Designing a nanobody against a Coetzeevirus HNH nuclease domain-containing protein

A glutamate on a loop of the target reaches toward arginines of the starting nanobody, placing a negative charge beside a patch of nonpolar side chains. The target is an HNH nuclease domain-containing protein from Coetzeevirus, possibly a single domain of it, and the binder has 119 residues. All structures and binding outcomes here are computed predictions, not laboratory measurements.

Target sequence: MEDVKYLLKNRGTVSDSELLDQITRLMIPIGEVKPLEDYPGYAVTSEGQVISLGGTRTTKSGRVFHVKERVLTQTPIKSGNPVAMVDGKTVRVARLVAKAFVPNHSDYFFVSHINGNQMDNRACNLRWSKRSAE

Starting nanobody: QVKLQESGGGLVQPGESLTLSCAVSVRLSLLLRVGWYRQAPGKQREMVASINVNGKTDYLDSVKGRFTVSRDNTKNTVKLQMNSLKPEDTAIYYCNARDPYLRDLEDYWGQGTQVTVSS

Here is the predicted structure of the unmutated complex.
Amino acid sequence: MEDVKYLLKNRGTVSDSELLDQITRLMIPIGEVKPLEDYPGYAVTSEGQVISLGGTRTTKSGRVFHVKERVLTQTPIKSGNPVAMVDGKTVRVARLVAKAFVPNHSDYFFVSHINGNQMDNRACNLRWSKRSAE
Amino acid sequence: QVKLQESGGGLVQPGESLTLSCAVSVRLSLLLRVGWYRQAPGKQREMVASINVNGKTDYLDSVKGRFTVSRDNTKNTVKLQMNSLKPEDTAIYYCNARDPYLRDLEDYWGQGTQVTVSS
């Protein structure tokens, strides 16, 4: 409810599309899981976990084995933002969570942390913004 | 806590079909994977069929083409259609869900339902 109060206080300073996005973000249920559209075989949770889904793998010799789901390690970069290695690429976790859970009708490029804590990548703590470090 | 309740087990003749159903106490969108395991007496529990959050299915080789796993996100149910049943399919079948609780992935299990295929 504190986040709703914040949005109401600032309704005159943002566009209707941005206000709608911020209200919709507050309604994201805790614990939601979504597959990553850009990275098949991976998922992200609204709590900020990045997960390899695993599955059946075949070796070059033709042997079949199963790989269980695992939570990917997250490492802060120089700015303090955690990254994960997703499909061989280093990707900011905040961006993965925001793309999956946080609406972006205004098509903003940056992701910012509402409480100022760059380690807190829960979807409810993320917003799309016009400027970095907003 | 995720609660799972199986139904649909029973005694059948070889070649017959059964449908197992699993009621899940939470939305399926909270789960990484749902599916079915089985355990025959004296054997290890083995994965039979699963469906991931991205809709991808995975099957034990010996049941491919005979068994089909599906989910209904609106009813929070997971089903296993078992066709062409064989005596070697006799086991207790367990519904399973994998939950991304915090940093440790948790498995939740139903009580199991007996499937017996007479010889």

Numbering runs sequentially along each chain and follows no antibody scheme. The glutamate is target Glu69, which forms salt bridges with binder Arg33 in CDR1 and Arg98 in CDR3, the first and third binding loops. Target Glu32 pairs with binder Arg27 and Ser29. The nonpolar patch includes target Val33, Pro35, Ile51 and Leu53, covered by binder Leu32, Val53, Asn54 and Pro100. Each trial alters the working design, meaning the best so far, and is compared with it. All substitutions are in the binder.

1. Phenylalanine in place of Leu31, in CDR1, gives a binder predicted to be on par with the working design. Leucine only grazes target Val33, and the aromatic ring does no more, so the extra bulk appears to find nothing to cover. The starting sequence remains the working design.

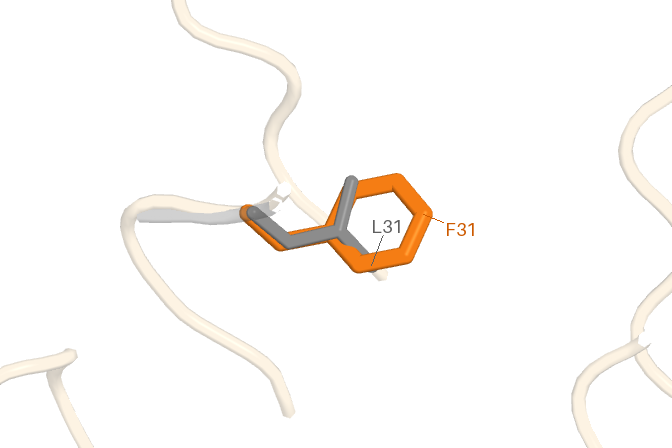
Phenylalanine in place of Leu31, with the old side chain gray and the new one orange; target residues, blue in close-ups, are too distant to be drawn here. Only one of the repeated predictions is pictured each time, with dashes for its possible hydrogen bonds; a bond that most other predictions lack is treated as absent in the text.

2. When phenylalanine in place of Leu31, histidine in place of Asn52 and glycine in place of Leu102 are modeled together, the complex is stabilized. In CDR2, Asn52 only brushes target Leu53, whereas His52 rests against target Leu53 and Glu69, hydrogen bonding to the leucine's backbone and to the glutamate. In CDR3, Leu102 has no lasting contact, but the backbone of Gly102 hydrogen bonds to target Gln49. Phe31 stays marginal. Elsewhere, binder Arg27 gains a hydrogen bond to the backbone of target Ile30, and binder Leu30 loses contact with target Glu32. Histidine's flat, polar ring plausibly suits a spot where nonpolar and charged surfaces meet, and glycine may let its loop turn more freely, but the credit cannot be divided. All three substitutions are carried forward.

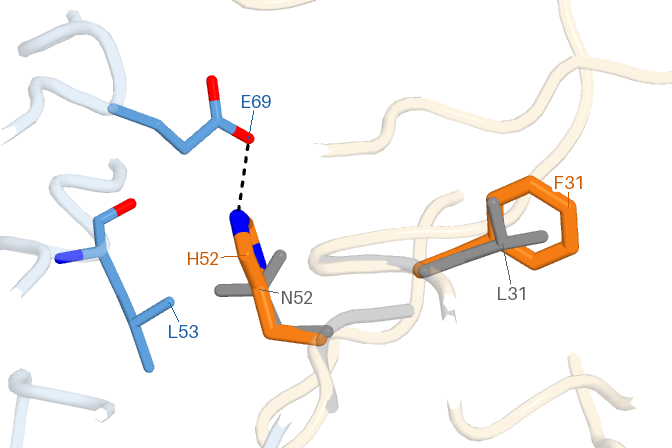
Histidine in place of Asn52 and phenylalanine in place of Leu31, with target Leu53 and Glu69.

3. Taken alone, tyrosine in place of Asp58 is predicted to make binding far weaker than in the working design. This CDR2 aspartate hydrogen bonds to target Thr56 in the starting complex, but now only skims Gly55 and Thr56. With tyrosine, the nanobody cannot be placed reliably on the target. Such light contacts do not explain so large a loss, and Asp58 stays.

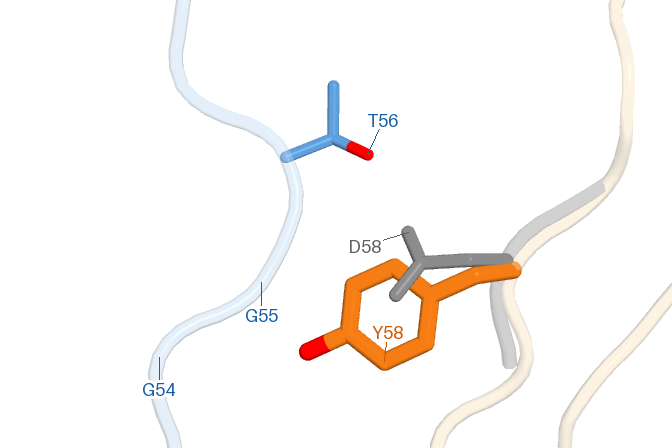
Tyrosine in place of Asp58, laid onto the earlier pose beside target Gly54, Gly55 and Thr56.

4. For glycine in place of Val53, the predicted binding is greatly weakened relative to the working design. This CDR2 valine nestles against target Val33, Pro35 and Leu53, and the glycine variant finds no dependable binding position. Removing the side chain probably leaves that nonpolar surface uncovered and may also loosen the loop. Valine is kept.

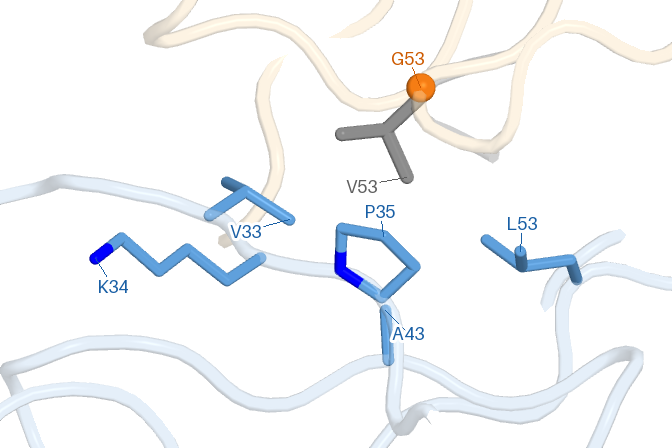
Glycine in place of Val53, overlaid on the earlier pose with target Val33, Pro35 and Leu53.

5. The prediction for glutamate in place of Val53 is that binding is sharply down. Valine's fit against target Val33, Pro35 and Leu53 gives way to a complex with no well-defined arrangement. A carboxylate is costly to take out of water, and these nonpolar neighbors presumably offer nothing in return. The working design is unchanged.

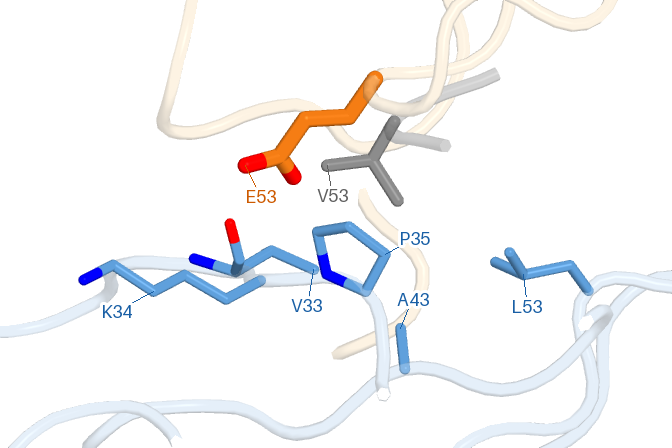
Glutamate in place of Val53, set on the earlier pose among target Val33, Lys34, Pro35 and Leu53.

6. Lysine in place of His52 is evaluated next, and the result is expected to be a far looser binder than the working design. Histidine lies against target Leu53 and Glu69 and hydrogen bonds to each, while the lysine variant has no trustworthy placement. A positive charge near Glu69 looks attractive on paper, but a flexible chain probably cannot reproduce the ring's combination of shape and directed hydrogen bonds. His52 stays.

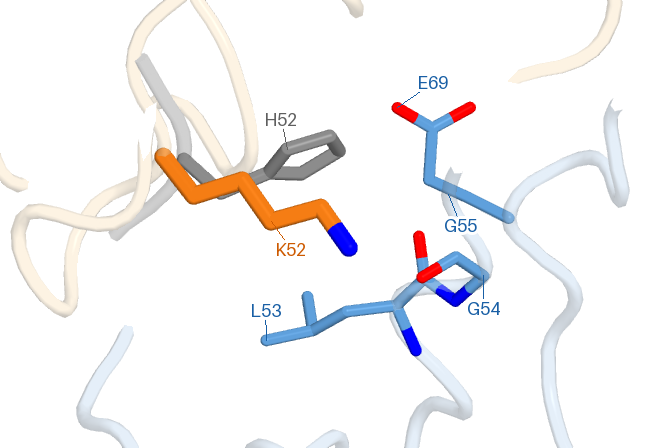
Lysine in place of His52, laid onto the earlier pose with target Leu53, Gly54, Gly55 and Glu69.

7. Serine in place of Asp58 gives what is predicted to be a much poorer binder than the working design. Aspartate's contact with target Gly55 and Thr56 is faint, yet the variant's position on the target becomes uncertain. Since small serine and large tyrosine both fare badly, loss of the carboxylate is a likelier cause than size, though the contacts do not show why. Asp58 is retained.

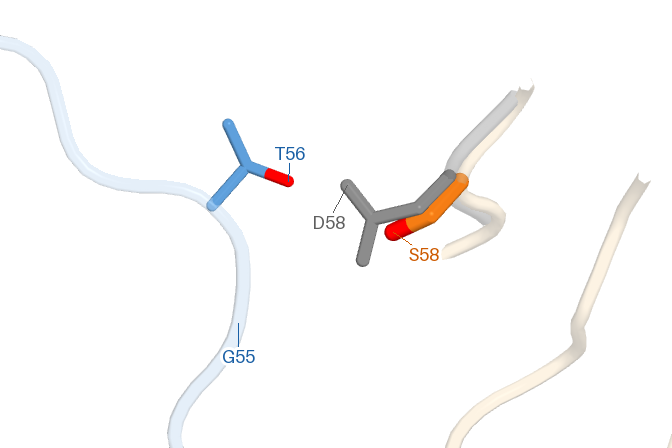
Serine in place of Asp58, overlaid on the earlier pose near target Gly55 and Thr56.

8. When leucine in place of Arg27, lysine in place of Arg98 and valine in place of Leu105 are modeled together, the complex is strongly destabilized. Beforehand, Arg27 forms a salt bridge with target Glu32 and a hydrogen bond to the backbone of target Ile30. In CDR3, Arg98 pairs with target Glu69, and Leu105 leans on target Glu69 and Val71. No reliable complex emerges afterward. The lost charge, the reshaped cation and the shorter nonpolar side chain could each contribute, and none of them is adopted.

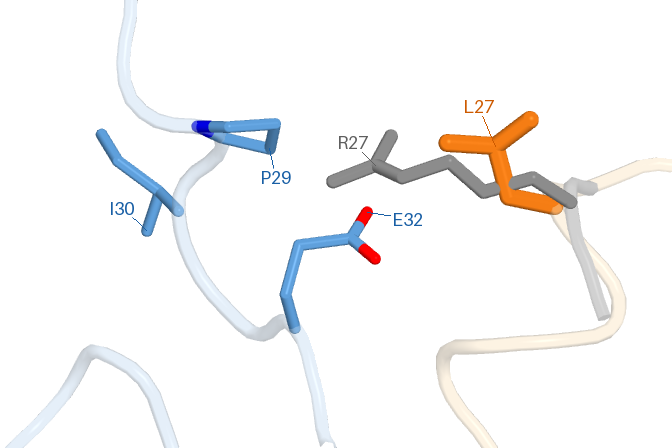
Leucine in place of Arg27, set on the earlier pose with target Pro29, Ile30 and Glu32.

9. Taken alone, the variant with isoleucine in place of Pro100 may well bind more tightly than the working design, according to the prediction. The CDR3 proline sits against target Val33, Thr45 and Ile51, while isoleucine sits against Gln49 and Ile51. Binder Leu32 also shifts from target Ile51 to Glu69. The contacts are rearranged without an obvious gain, but a branched side chain on a less constrained backbone may fit this strand surface better. Ile100 joins the working design.

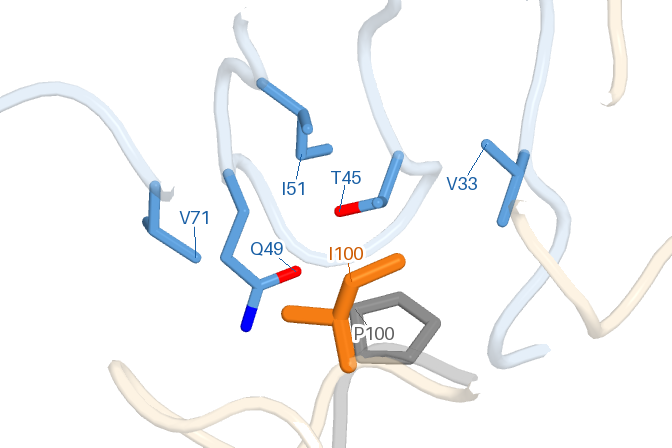
Isoleucine in place of Pro100, with target Val33, Thr45, Gln49, Ile51 and Val71.

10. For leucine in place of Val53, computed binding is greatly weakened relative to the working design. Valine still fits against target Val33, Pro35 and Leu53, whereas the leucine variant settles into no convincing position. Leucine is also nonpolar, but it is longer and branches farther from the backbone. Together with the glycine and glutamate results, this suggests that the site selects for shape as well as chemistry. Valine remains.

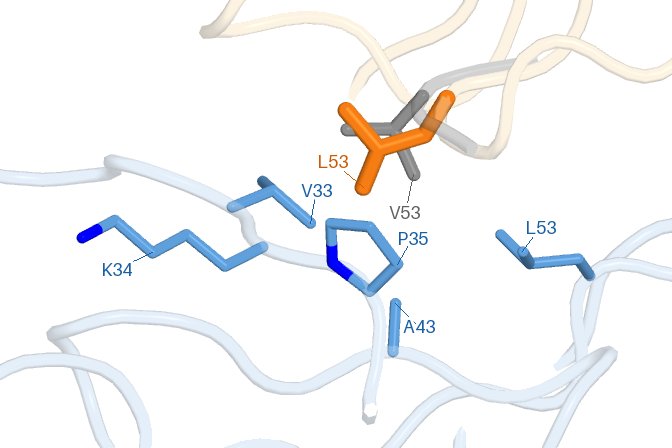
Leucine in place of Val53, with target Val33, Lys34, Pro35, Ala43 and Leu53.

11. The call for glutamine in place of Arg27 is that predicted binding is flat. In CDR1, arginine touches target Pro29, hydrogen bonds to the backbone of Ile30 and forms a salt bridge with Glu32. Glutamine merely brushes Pro29, and binder Ser29 trades its hydrogen bond to target Glu32 for simple contact. These polar interactions seem to add little, perhaps because water competes well for them. With no gain, Arg27 stays.

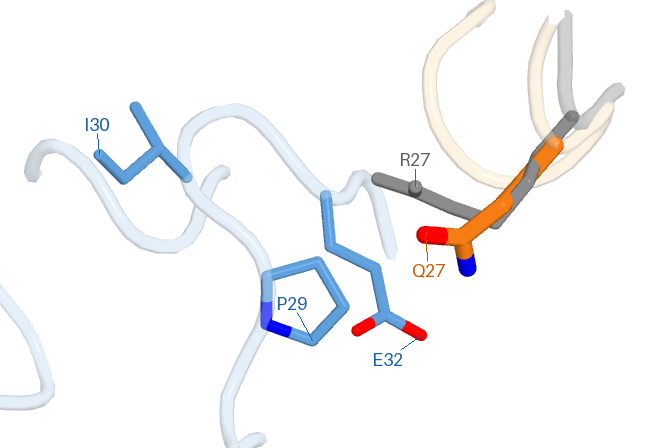
Glutamine in place of Arg27, with target Pro29, Ile30 and Glu32.

12. Arginine in place of Asp99 is evaluated, and the result is predicted to be a tighter binder than the working design. This CDR3 aspartate has no persistent contact with the target, and arginine only just reaches target Ile30 and Gly31, so direct contacts hardly explain the gain. One possibility is that reversing the charge suits a site bearing the acidic Glu32 and Glu69, since charges act over a distance. Arg99 is carried forward.

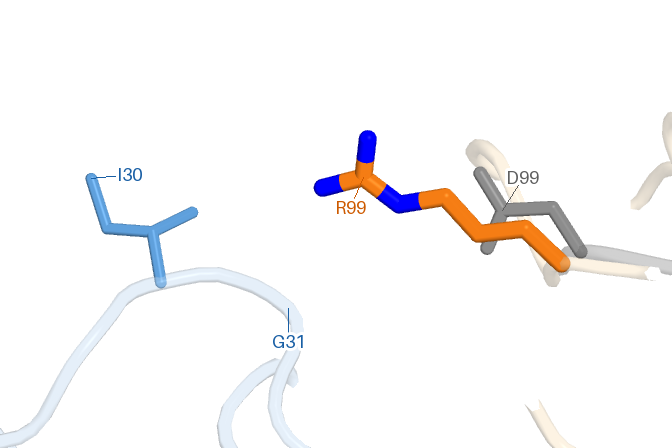
Arginine in place of Asp99, with target Ile30 and Gly31.

13. Proline in place of Leu105 gives a binder expected to be poorer than the working design. Leucine rests on target Glu69, while proline makes no sustained contact. Binder Ile100 also loses target Gln49, although binder Leu32 and Tyr101 pick up target Ile51 and Glu47, respectively. Proline's rigid backbone may reshape CDR3 at a cost that these new contacts do not repay. Leu105 is kept.

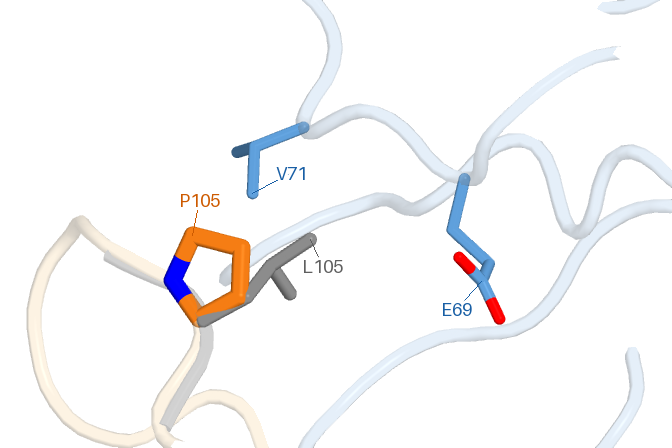
Proline in place of Leu105, with target Glu69 and Val71.

14. When aspartate in place of Val53 is modeled, the complex is severely destabilized. Valine's contacts with target Val33, Pro35 and Leu53 give way to an uncertain placement of the nanobody. Aspartate is close to valine in size, so the likely problem, as with glutamate, is a charge pressed against nonpolar surface. The substitution is dropped.

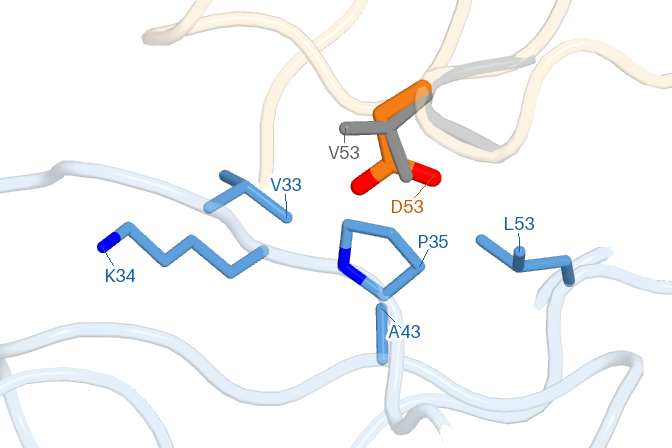
Aspartate in place of Val53, laid onto the earlier pose with target Val33, Pro35 and Leu53.

15. Taken alone, the variant with lysine in place of Arg103 is predicted to bind about as tightly as the working design. Either side chain at this CDR3 position only glances off target Val71. The charge is preserved, and there appears to be little contact to lose. Arg103 remains.

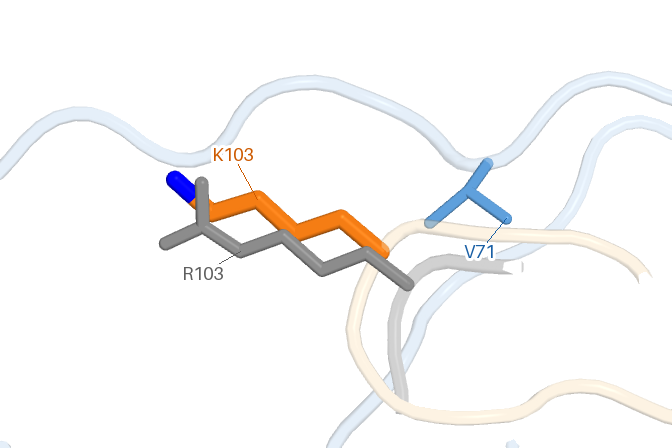
Lysine in place of Arg103, with target Val71.

16. For leucine in place of His52, leucine in place of Val53 and asparagine in place of Arg98, predicted binding is greatly weakened relative to the working design. Leu52 lacks histidine's hydrogen bonds to target Glu69 and the target Leu53 backbone, and only skims Gly54, Gly55 and Glu69. The binder's new Leu53 keeps target Val33 and Pro35 but exchanges target Leu53 for Lys34. Asn98 scarcely reaches target Glu69, so that salt bridge is gone. Elsewhere, binder Asn54 loses target Pro35, binder Leu32 gains target Val33 and Ile51, and binder Lys56 hydrogen bonds to the backbone of target Thr56. The looser hold on Glu69 plausibly matters, but leucine at binder position 53 is already damaging alone in trial 10. None is kept.

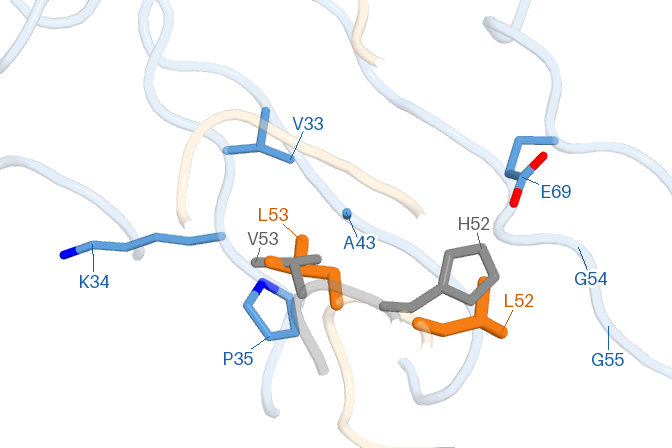
Leucine in place of both Val53 and His52, with target Val33, Lys34, Pro35, Gly54, Gly55 and Glu69.

17. The call for tyrosine in place of Leu32, tyrosine in place of Arg33 and asparagine in place of Arg98 is that computed binding is far down. In the working design, Leu32 lies against target Leu53 and Glu69, while the arginines form salt bridges with Glu69. The variant yields no credible bound arrangement. Stripping the glutamate of its positive partners is a plausible cause, as is crowding by the rings, and this trial cannot separate them. The working design stands.

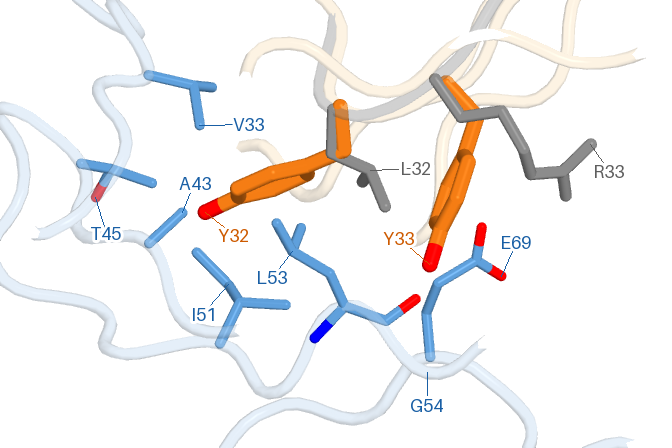
Tyrosine in place of both Leu32 and Arg33, overlaid on the earlier pose with target Val33, Ile51, Leu53 and Glu69.

18. Tryptophan in place of Arg103 is evaluated, and the result is predicted to be about as tight a binder as the working design. Arginine hardly meets target Val71, whereas tryptophan spreads across Gln49, Val71 and Gln74. More contact need not mean better predicted binding, and here the lost charge or the cost of holding the ring in place may offset it. Arg103 is retained.

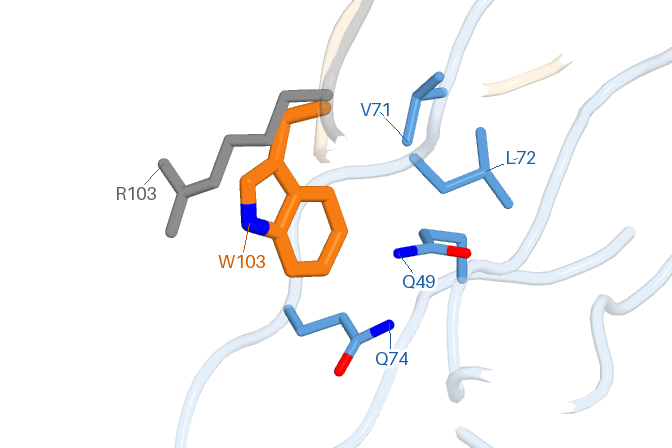
Tryptophan in place of Arg103, with target Gln49, Val71, Leu72 and Gln74.

The best design overall is the one from trial 12, which carries Phe31, His52, Arg99, Ile100 and Gly102. It is predicted to bind far better than the starting nanobody, and its interface is modeled with confidence.

Final nanobody: QVKLQESGGGLVQPGESLTLSCAVSVRLSLFLRVGWYRQAPGKQREMVASIHVNGKTDYLDSVKGRFTVSRDNTKNTVKLQMNSLKPEDTAIYYCNARRIYGRDLEDYWGQGTQVTVSS

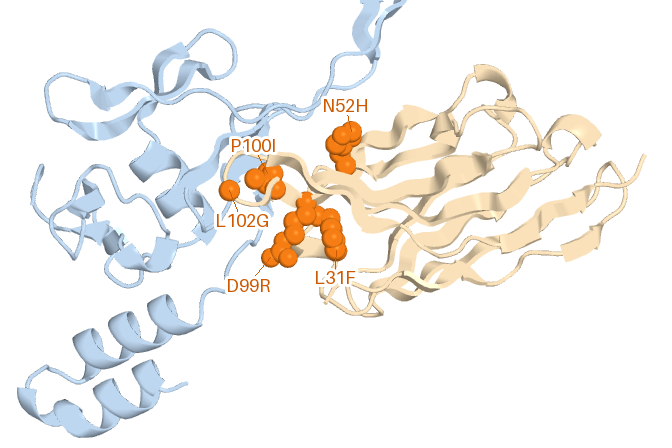
The whole final complex, with the target pale blue, the binder pale orange and the side chains that differ from the start as orange spheres.

The predictions favor a binder that fits the target's nonpolar patch closely and surrounds target Glu69 with complementary partners. The clearest preference is for valine at binder position 53, against target Val33, Pro35 and Leu53, where glycine, leucine and acidic residues are all heavily disfavored. Beside it, they favor histidine at position 52, bridging target Leu53 and Glu69 in a way that lysine does not appear to replace. Binder Arg33 and Arg98 supply salt bridges to Glu69 and seem worth keeping, although they are changed only alongside other residues. Binder Asp58, which hydrogen bonds to target Thr56 in the final complex, is strongly preferred to serine or tyrosine.

In CDR3, the predictions favor isoleucine over proline at position 100, where it finally covers target Thr45, Gln49, Ile51 and Val71, and leucine over proline at 105. They also favor arginine over aspartate at 99. Binder Gly102 offers a backbone hydrogen bond to target Gln49, though its separate worth is untested. Binder positions 27, 31 and 103 tolerate the single substitutions tried without gaining from them. The changes to avoid, on these predictions, are those that disturb the fit of binder His52 and Val53, replace binder Asp58, put proline at 105 or strip partners from target Glu69.